The binder covered a mostly helical surface of the chemotaxis response regulator CheY from Chitinophagaceae, together with adjoining loops that carry acidic residues.

Target sequence: MTGFSGRYVLLAEDDIDDQEFLIEALHELDPELNVHVADSGEKAIEYLSSVTVTSFPSLIILDYNLPKINGQQILSYLKNDERYDGVTKLVWSTSNAPHYVQCCLQEGAKAYLVKPTDLGGIKKVAATMLAYCSS

Starting nanobody (VHH): EVQLQASGGGLVRPGGSLRLSCAASGFISKYDTMMWVRQAPGKGLEWVSAIFWFPDSTSYADSVKGRFTISRDNAKNTLYLQMNSLKPEDTAVYYCAKEDNSSSRRPKEYWGQGTQVTVSS

Folding the sequences together gives this model.
């Protein structure tokens, strides 16, 4: 059971460098934030299917580019689960092709964020993500 | 190698119907996403619809919701788009696309040749 005395974020991300850079940026902005990592789409689904009403994440961040079960498919899974209707879902991805963005937004993503190429950009994206979490 | 072939376009009057097909010549896995994307003259690509094997669900752009239906026939390895109540703004080249999510940080996309749909009185 993950802690819920404070808010936490679920991060579905298989790339260890992307995990570490984003988590560091998030913690720099909110040192008390808990981040739960699922390092595959399958593990993300397993986690989300097992969450109880007292342990829902405040924010779900999905890498689009997960192998097998990708971020878009996780969105579609969550759209079919009413328990998650009130939880903000964000996609972040190296791809910005318009048809991916359009489909993800239709499947319930609140925003589609492009992965930056430098640490300054990662800090800006992290700040944007936290703005969704604090609301 | 996966090849996709879209067909079934044509000229139709407003209010008419067409059914597009997209035959795939290669393997389609439960991890693949298939979609229809269109391009109107002088415009960029517009996503129309997607179908997911996991979860088993479909999605539609607001502009076509209620009028278009995406479906698939796994035995024939074929994707369909049933288009009803067609409007002049549906005029476009329609493409089918498959995204292979099996292994890559950069998922591989496969696009079919497009088929022209023209809705005109």
């Amino acid at each position: 059971m993950t802690g819920f005395s404070g808010r936490y974020v679920l991060l579905a991300e298989d790339d260890i460098d992307d995990q570490e850079f984003l988590i560091e940026a998030l913690h720099e902005l909110d040192p008390e934030l808990n981040v739960h990592v699922a390092d595959s789409g399958e593990k993300a689904i397993e986690y989300l299917s097992s969450v109880t009403v007292t342990s829902f994440p405040s924010l779900i961040i999905l890498d689009y580019n997960l192998p097998k079960i990708n971020g878009q498919q996780i969105l579609s899974y969550l759209k079919n689960d009413e328990r998650y209707d009130g939880v903000t879902k964000l996609v972040w991805s190296t791809s910005n092709a318009p048809h991916y963005v359009q489909c993800c937004l239709q499947e319930g993503a609140k925003a589609y964020l492009v992965k930056p190429t430098d640490l300054g950009g990662i800090k800006k994206v992290a700040a944007t993500m936290l703005a969704y979490c604090s609301s | 190698e996966v090849q996709l072939q879209a067909s079934g376009g044509g000229l139709v009057r407003p209010g008419g119907s067409l059914r597009l097909s997209c035959a795939a010549s290669g393997f389609i896995s439960k991890y693949d996403t298939m979609m229809w994307v269109r391009q109107a003259p002088g415009k960029g690509l517009e996503w129309v619809s997607a179908i997911f094997w996991f979860p088993d669900s479909t999605s539609y752009a607001d502009s076509v919701k209620g009028r278009f239906t995406i479906s698939r026939d796994n035995a024939k390895n074929t994707l369909y788009l049933q288009m009803n109540s067609l409007k002049p703004e549906d005029t476009a080249v329609y493409y089918c696309a498959k995204e292979d999510n099996s292994s890559s940080r950069r998922p591989k996309e496969y696009w079919g040749q497009g088929t022209q749909v023209t809705v005109s009185s």

All structures and binding outcomes were predicted, not measured. Residues are numbered sequentially along each chain, without an antibody scheme.

Initially, the binder's CDR2 lay against target Q72, Q73, S76 and Y77, its framework covered the helix bearing H99 and Q106, and CDR3 reached from target Y100 to D15. Each step mutated the working design, the best binder up to that point.

## Step 1: Y31H

With Y31H, the modelled binder appeared to bind about as tightly as the starting design. This CDR1 position lost its packing against target K68, suggesting that the contact contributed little. The mutation was not kept.

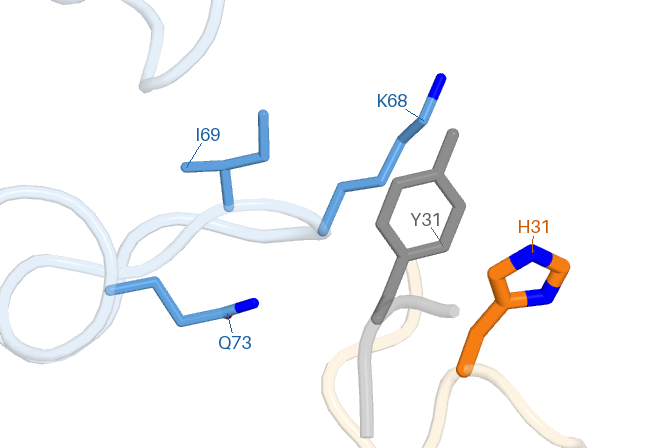
Y31H near target K68, I69 and Q73, with the old side chain gray, the new one orange and target residues blue. Each close-up shows one of several predicted models, with close polar atoms joined by dashes; only those that persist from model to model count as bonds in the text.

## Step 2: T33K

The predicted outcome of T33K was a large loss of affinity. The CDR1 threonine had only grazed target Q72 and Q73. A long, charged lysine may not fit there, but no reliable complex emerged to show this.

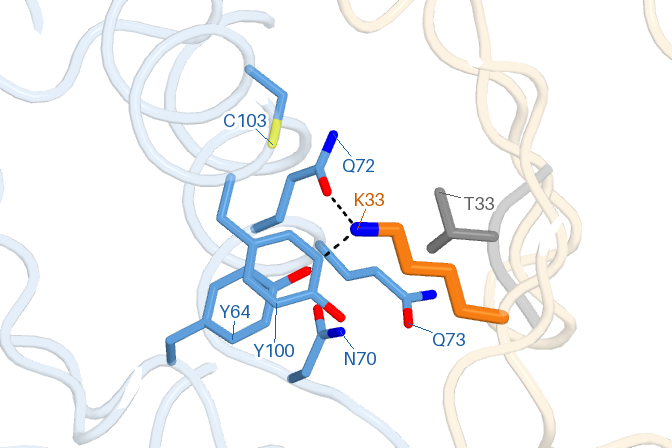
T33K near target Q72, Q73 and Y100.

## Step 3: Y31E, F52W, P55S, S59D

Y31E, F52W, P55S and S59D yielded a binder predicted to grip far less firmly, with no well-defined placement. Binder F52 and S59 had both contacted target E107, so aspartate at 59 may have been repelled, although no mutation was isolated.

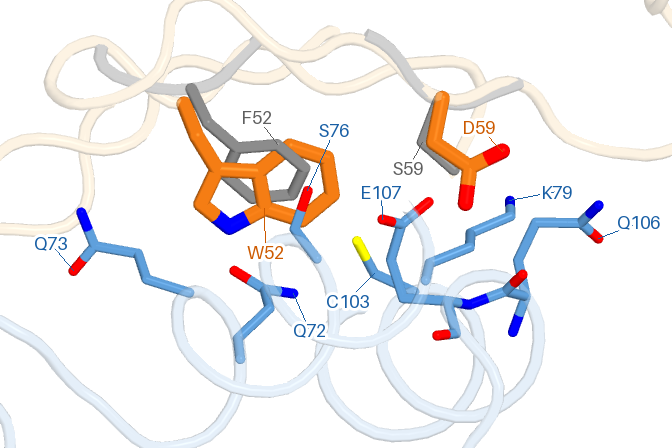
F52W and S59D, laid onto the earlier design's pose, near target Q72, S76 and E107.

## Step 4: M35S, S59G, E99R, P107A

In the M35S, S59G, E99R and P107A variant, the computed hold was weaker. Binder G59 lacked the serine's hydrogen bond to target E107. Binder R99 still bonded to target Y100 but exchanged bonds to Y64 and N70 for one to N65. These effects could not be separated.

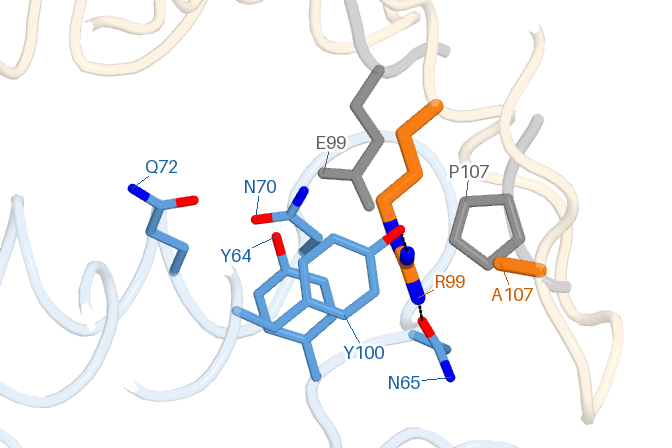
E99R and P107A near target Y64, N65 and Y100.

## Step 5: S57R

With S57R, the binder was predicted to hold the target about as firmly. The CDR2 arginine preserved the hydrogen bond to target S76 and added a salt bridge to E107, perhaps offset by its approach to the positive K79. The starting sequence remained the working design.

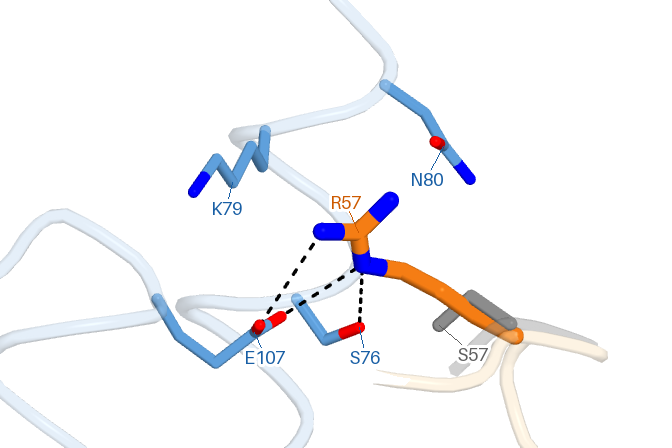
S57R near target S76, K79 and E107.

## Step 6: E99I

With E99I, the modelled binder appeared to bind more tightly. The CDR3 glutamate had hydrogen-bonded to target Y64, N70 and Y100, whereas isoleucine simply rested against Y100. Binder M35 and F52 also gained packing on target C103. The glutamate's bonds may not have repaid the cost of stripping water from its charge, a cost isoleucine avoids. E99I entered the working design.

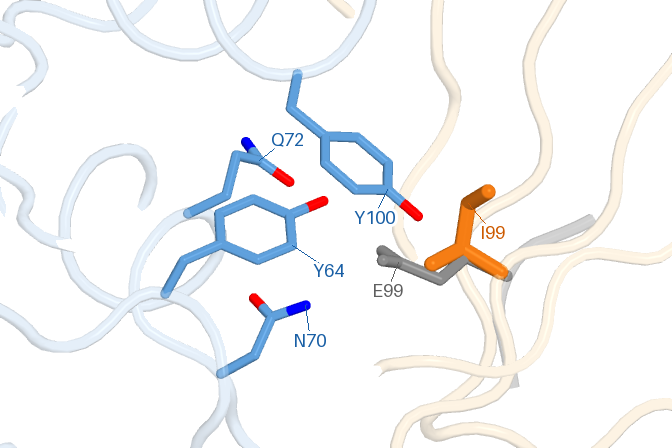
E99I near target Y64, N70 and Y100.

## Step 7: S59Y

For S59Y, the prediction was a large drop in affinity from the new working design. Serine had hydrogen-bonded to target E107, and the variant could not be placed reliably. Tyrosine also has a hydroxyl, but its ring was probably too bulky.

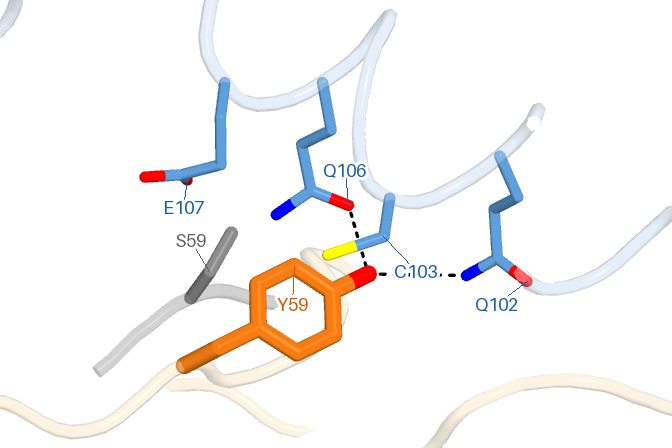
S59Y near target Q106 and E107.

## Step 8: E109N

E109N yielded a binder expected to grip about as firmly. Asparagine reproduced the CDR3 glutamate's hydrogen bonds to target H99 and Y100, implying that the negative charge was dispensable. It was not carried forward.

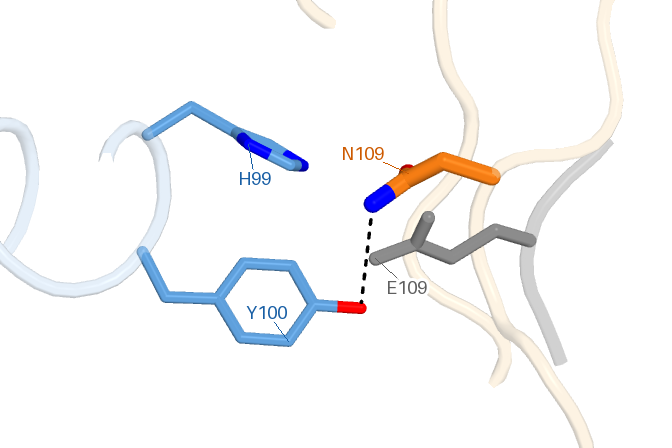
E109N near target H99 and Y100.

## Step 9: E109V

In the E109V variant, the predicted hold was far weaker, and no dependable complex was obtained. Valine's side chain cannot hydrogen-bond to target H99 or Y100, which plausibly set it apart from asparagine.

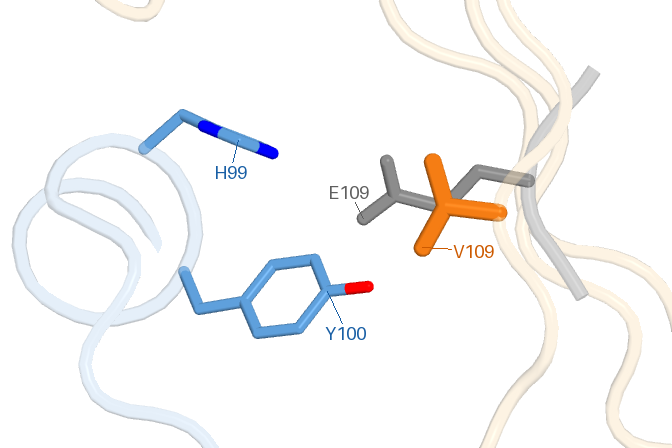
E109V near target H99 and Y100.

## Step 10: Y31F, S57G, S103A, R105K

With Y31F, S57G, S103A and R105K, the binder was predicted to hold far less firmly. Binder R105 had formed a salt bridge with target D15, which lysine might match poorly, and glycine may have loosened CDR2. Without a trustworthy structure, the cause remained unresolved.

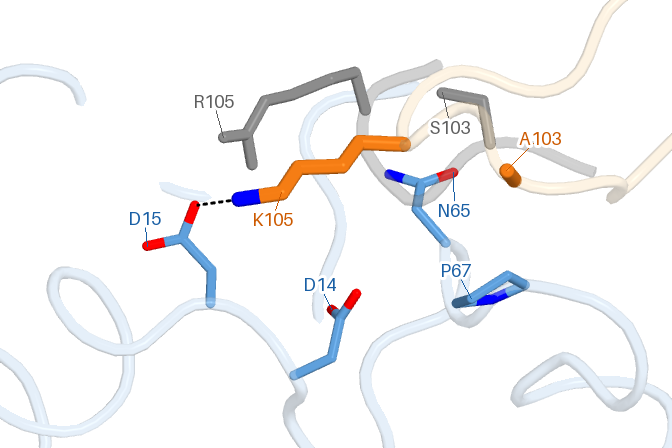
R105K and S103A near target D14, D15 and P67.

## Step 11: A50N, P55I, S102E, E109T

With A50N, P55I, S102E and E109T, the modelled binder appeared to bind far less tightly, and its placement was uncertain. Binder P55 had packed against target Q73, S76 and Y77, and binder E109 had bonded to target H99 and Y100. Disturbing either patch could have contributed.

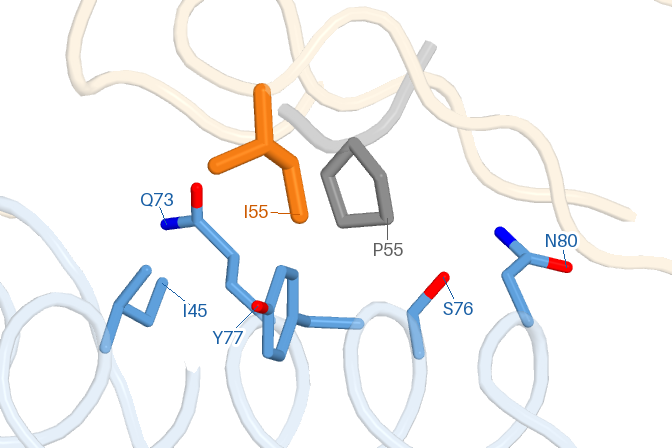
P55I near target Q73, S76 and Y77.

## Step 12: F54N

The predicted result of F54N was a large loss of affinity. The backbone hydrogen bond to target Q73 survived, but packing on I45 and I69 vanished, and binder P55 lost its packing on target S76 and Y77. A small polar amide was presumably a poor cover for two isoleucines.

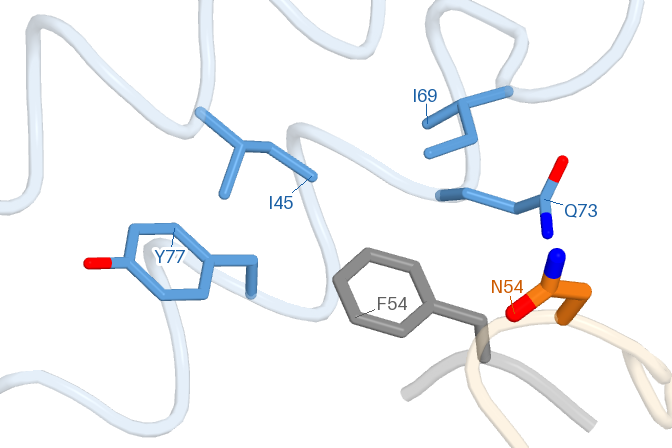
F54N near target I45, I69 and Q73.

## Step 13: F54V, P55Y, I99F, S103A

F54V, P55Y, I99F and S103A yielded a binder computed to grip far less firmly. Valine shrank the side chain facing target I45 and I69, while phenylalanine enlarged the one facing Y100. No reliable structure showed which mutation mattered.

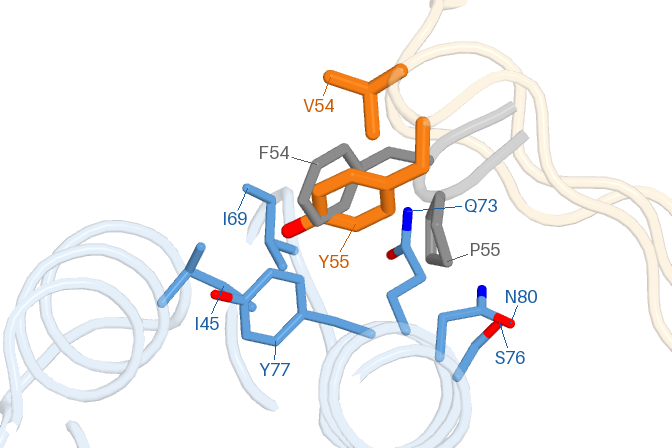
P55Y and F54V near target I45, I69 and Y77.

## Step 14: S57L

In the S57L variant, the expected hold was far weaker, with no settled binding geometry. Serine had only brushed target S76 in the working design, so lost contacts did not explain this. Since arginine was tolerated before E99I, leucine's branching or lack of polarity seemed a likelier cause than size.

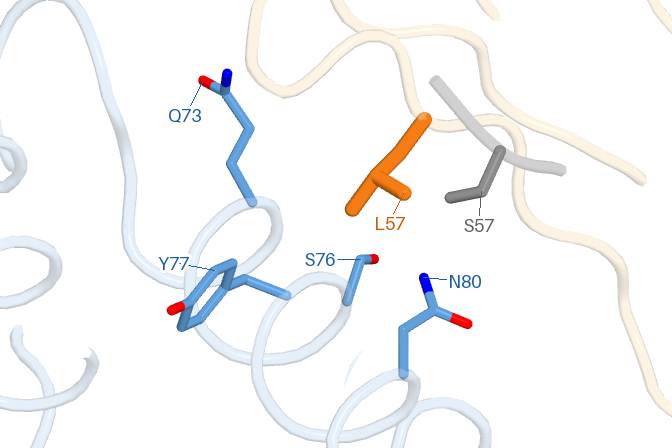
S57L near target S76 and N80.

## Step 15: E109I

With E109I, the binder was predicted to hold far less firmly. Isoleucine packed against target H99 but made neither hydrogen bond to H99 and Y100. Alongside the asparagine and valine results, this pointed to a need for those bonds.

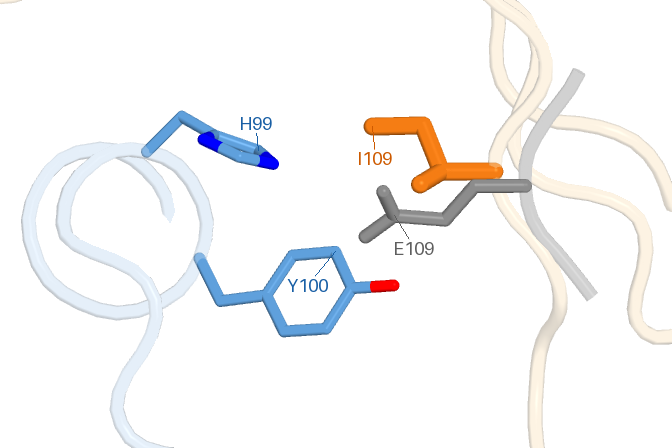
E109I near target H99 and Y100.

## Step 16: Y31T, F52Y, S59V, S104H

With Y31T, F52Y, S59V and S104H, the modelled binder appeared to bind much less tightly. Binder Y52 and H104 gained hydrogen bonds to target Q72 and D14, respectively. However, Y52 no longer packed on target S76, C103 or E107, and binder V59 touched E107 without bonding to it.

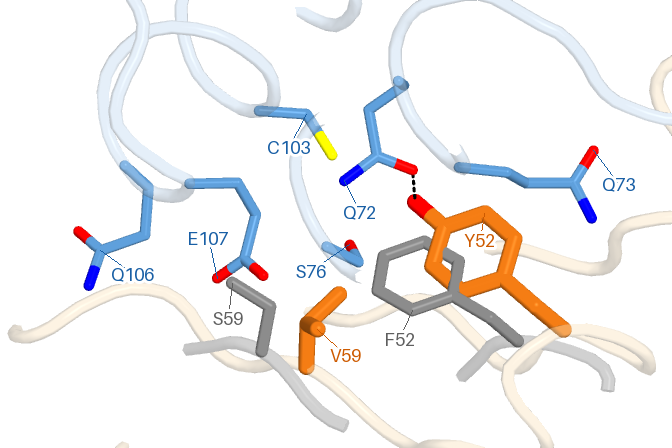
F52Y and S59V near target Q72, C103 and E107.

## Step 17: F52Y

For F52Y alone, the prediction was also a large loss of affinity. The ring again gave up target S76, C103 and E107, bonding to Q72 and packing on Q73, while binder M35 lost its packing on target C103. Accommodating the hydroxyl apparently displaced a well-seated ring, which could have sufficed to explain step 16.

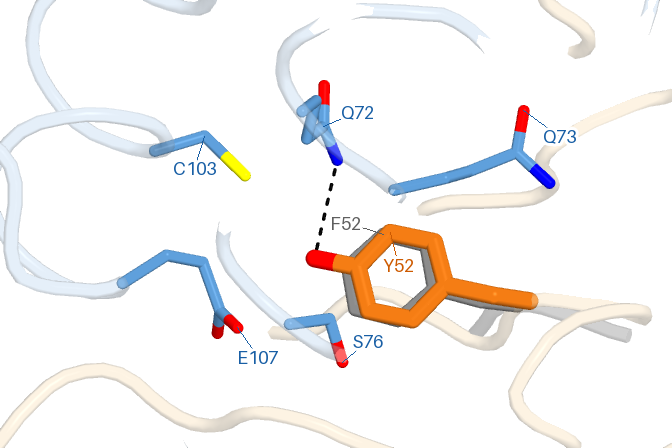
F52Y near target Q72, Q73 and C103.

## Step 18: W53L, P55W, S103W, R106E

W53L, P55W, S103W and R106E yielded a binder predicted to grip more firmly. Of the new residues, only W55 made steady contacts, packing on target I45, Q73 and Y77 and hydrogen-bonding to the Q73 backbone. Binder F54 gave up its contacts with I45 and Q73, while binder Y31 and N101 gained hydrogen bonds to target Q73 and L66, respectively. Tryptophan's broad ring and NH donor plausibly suited this partly nonpolar patch, but its contribution was not isolated. All four mutations were kept.

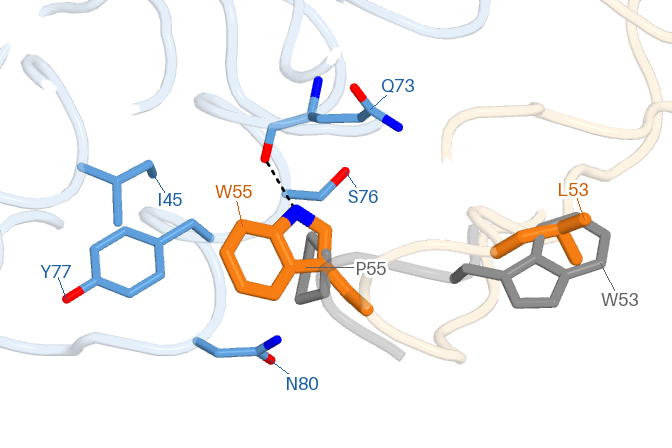
P55W and W53L near target I45, Q73 and Y77.

## Final design and target preferences

The best design carried W53L, P55W, E99I, S103W and R106E. Its interface was modelled with confidence, and it was predicted to bind far better than the starting nanobody.

Final sequence: EVQLQASGGGLVRPGGSLRLSCAASGFISKYDTMMWVRQAPGKGLEWVSAIFLFWDSTSYADSVKGRFTISRDNAKNTLYLQMNSLKPEDTAVYYCAKIDNSWSREPKEYWGQGTQVTVSS

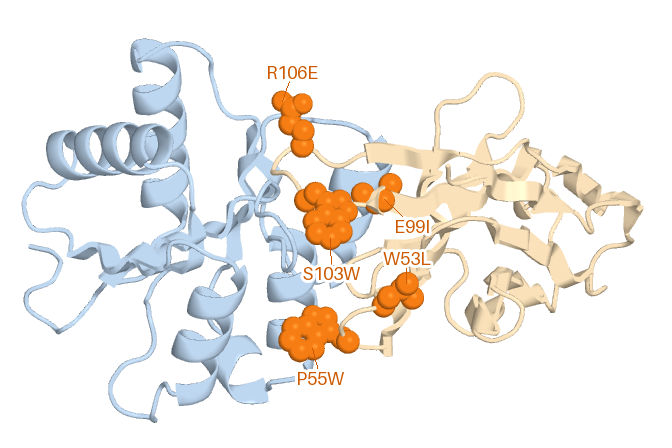
The final complex, with the target pale blue, the binder pale orange and side chains differing from the start as orange spheres.

The predictions favored aromatic packing in CDR2: binder F52 against target Q72, S76, C103 and E107, F54 against target I69 and, within its group of mutations, W55 against target I45 and Y77. Near target H99 and Y100, they favored isoleucine over glutamate at binder position 99, but a hydrogen-bonding glutamate or asparagine at 109. Small, polar S59 suited target E107. Binder W47 and W111 covered target H99, and binder R105 paired with target E13, D14 and D63, although none of these three positions was tested alone.

The predictions argued against a ring hydroxyl at binder position 52, a small polar residue at 54, lysine at 33, leucine at 57, a bulky ring at 59 and aliphatic side chains at 109.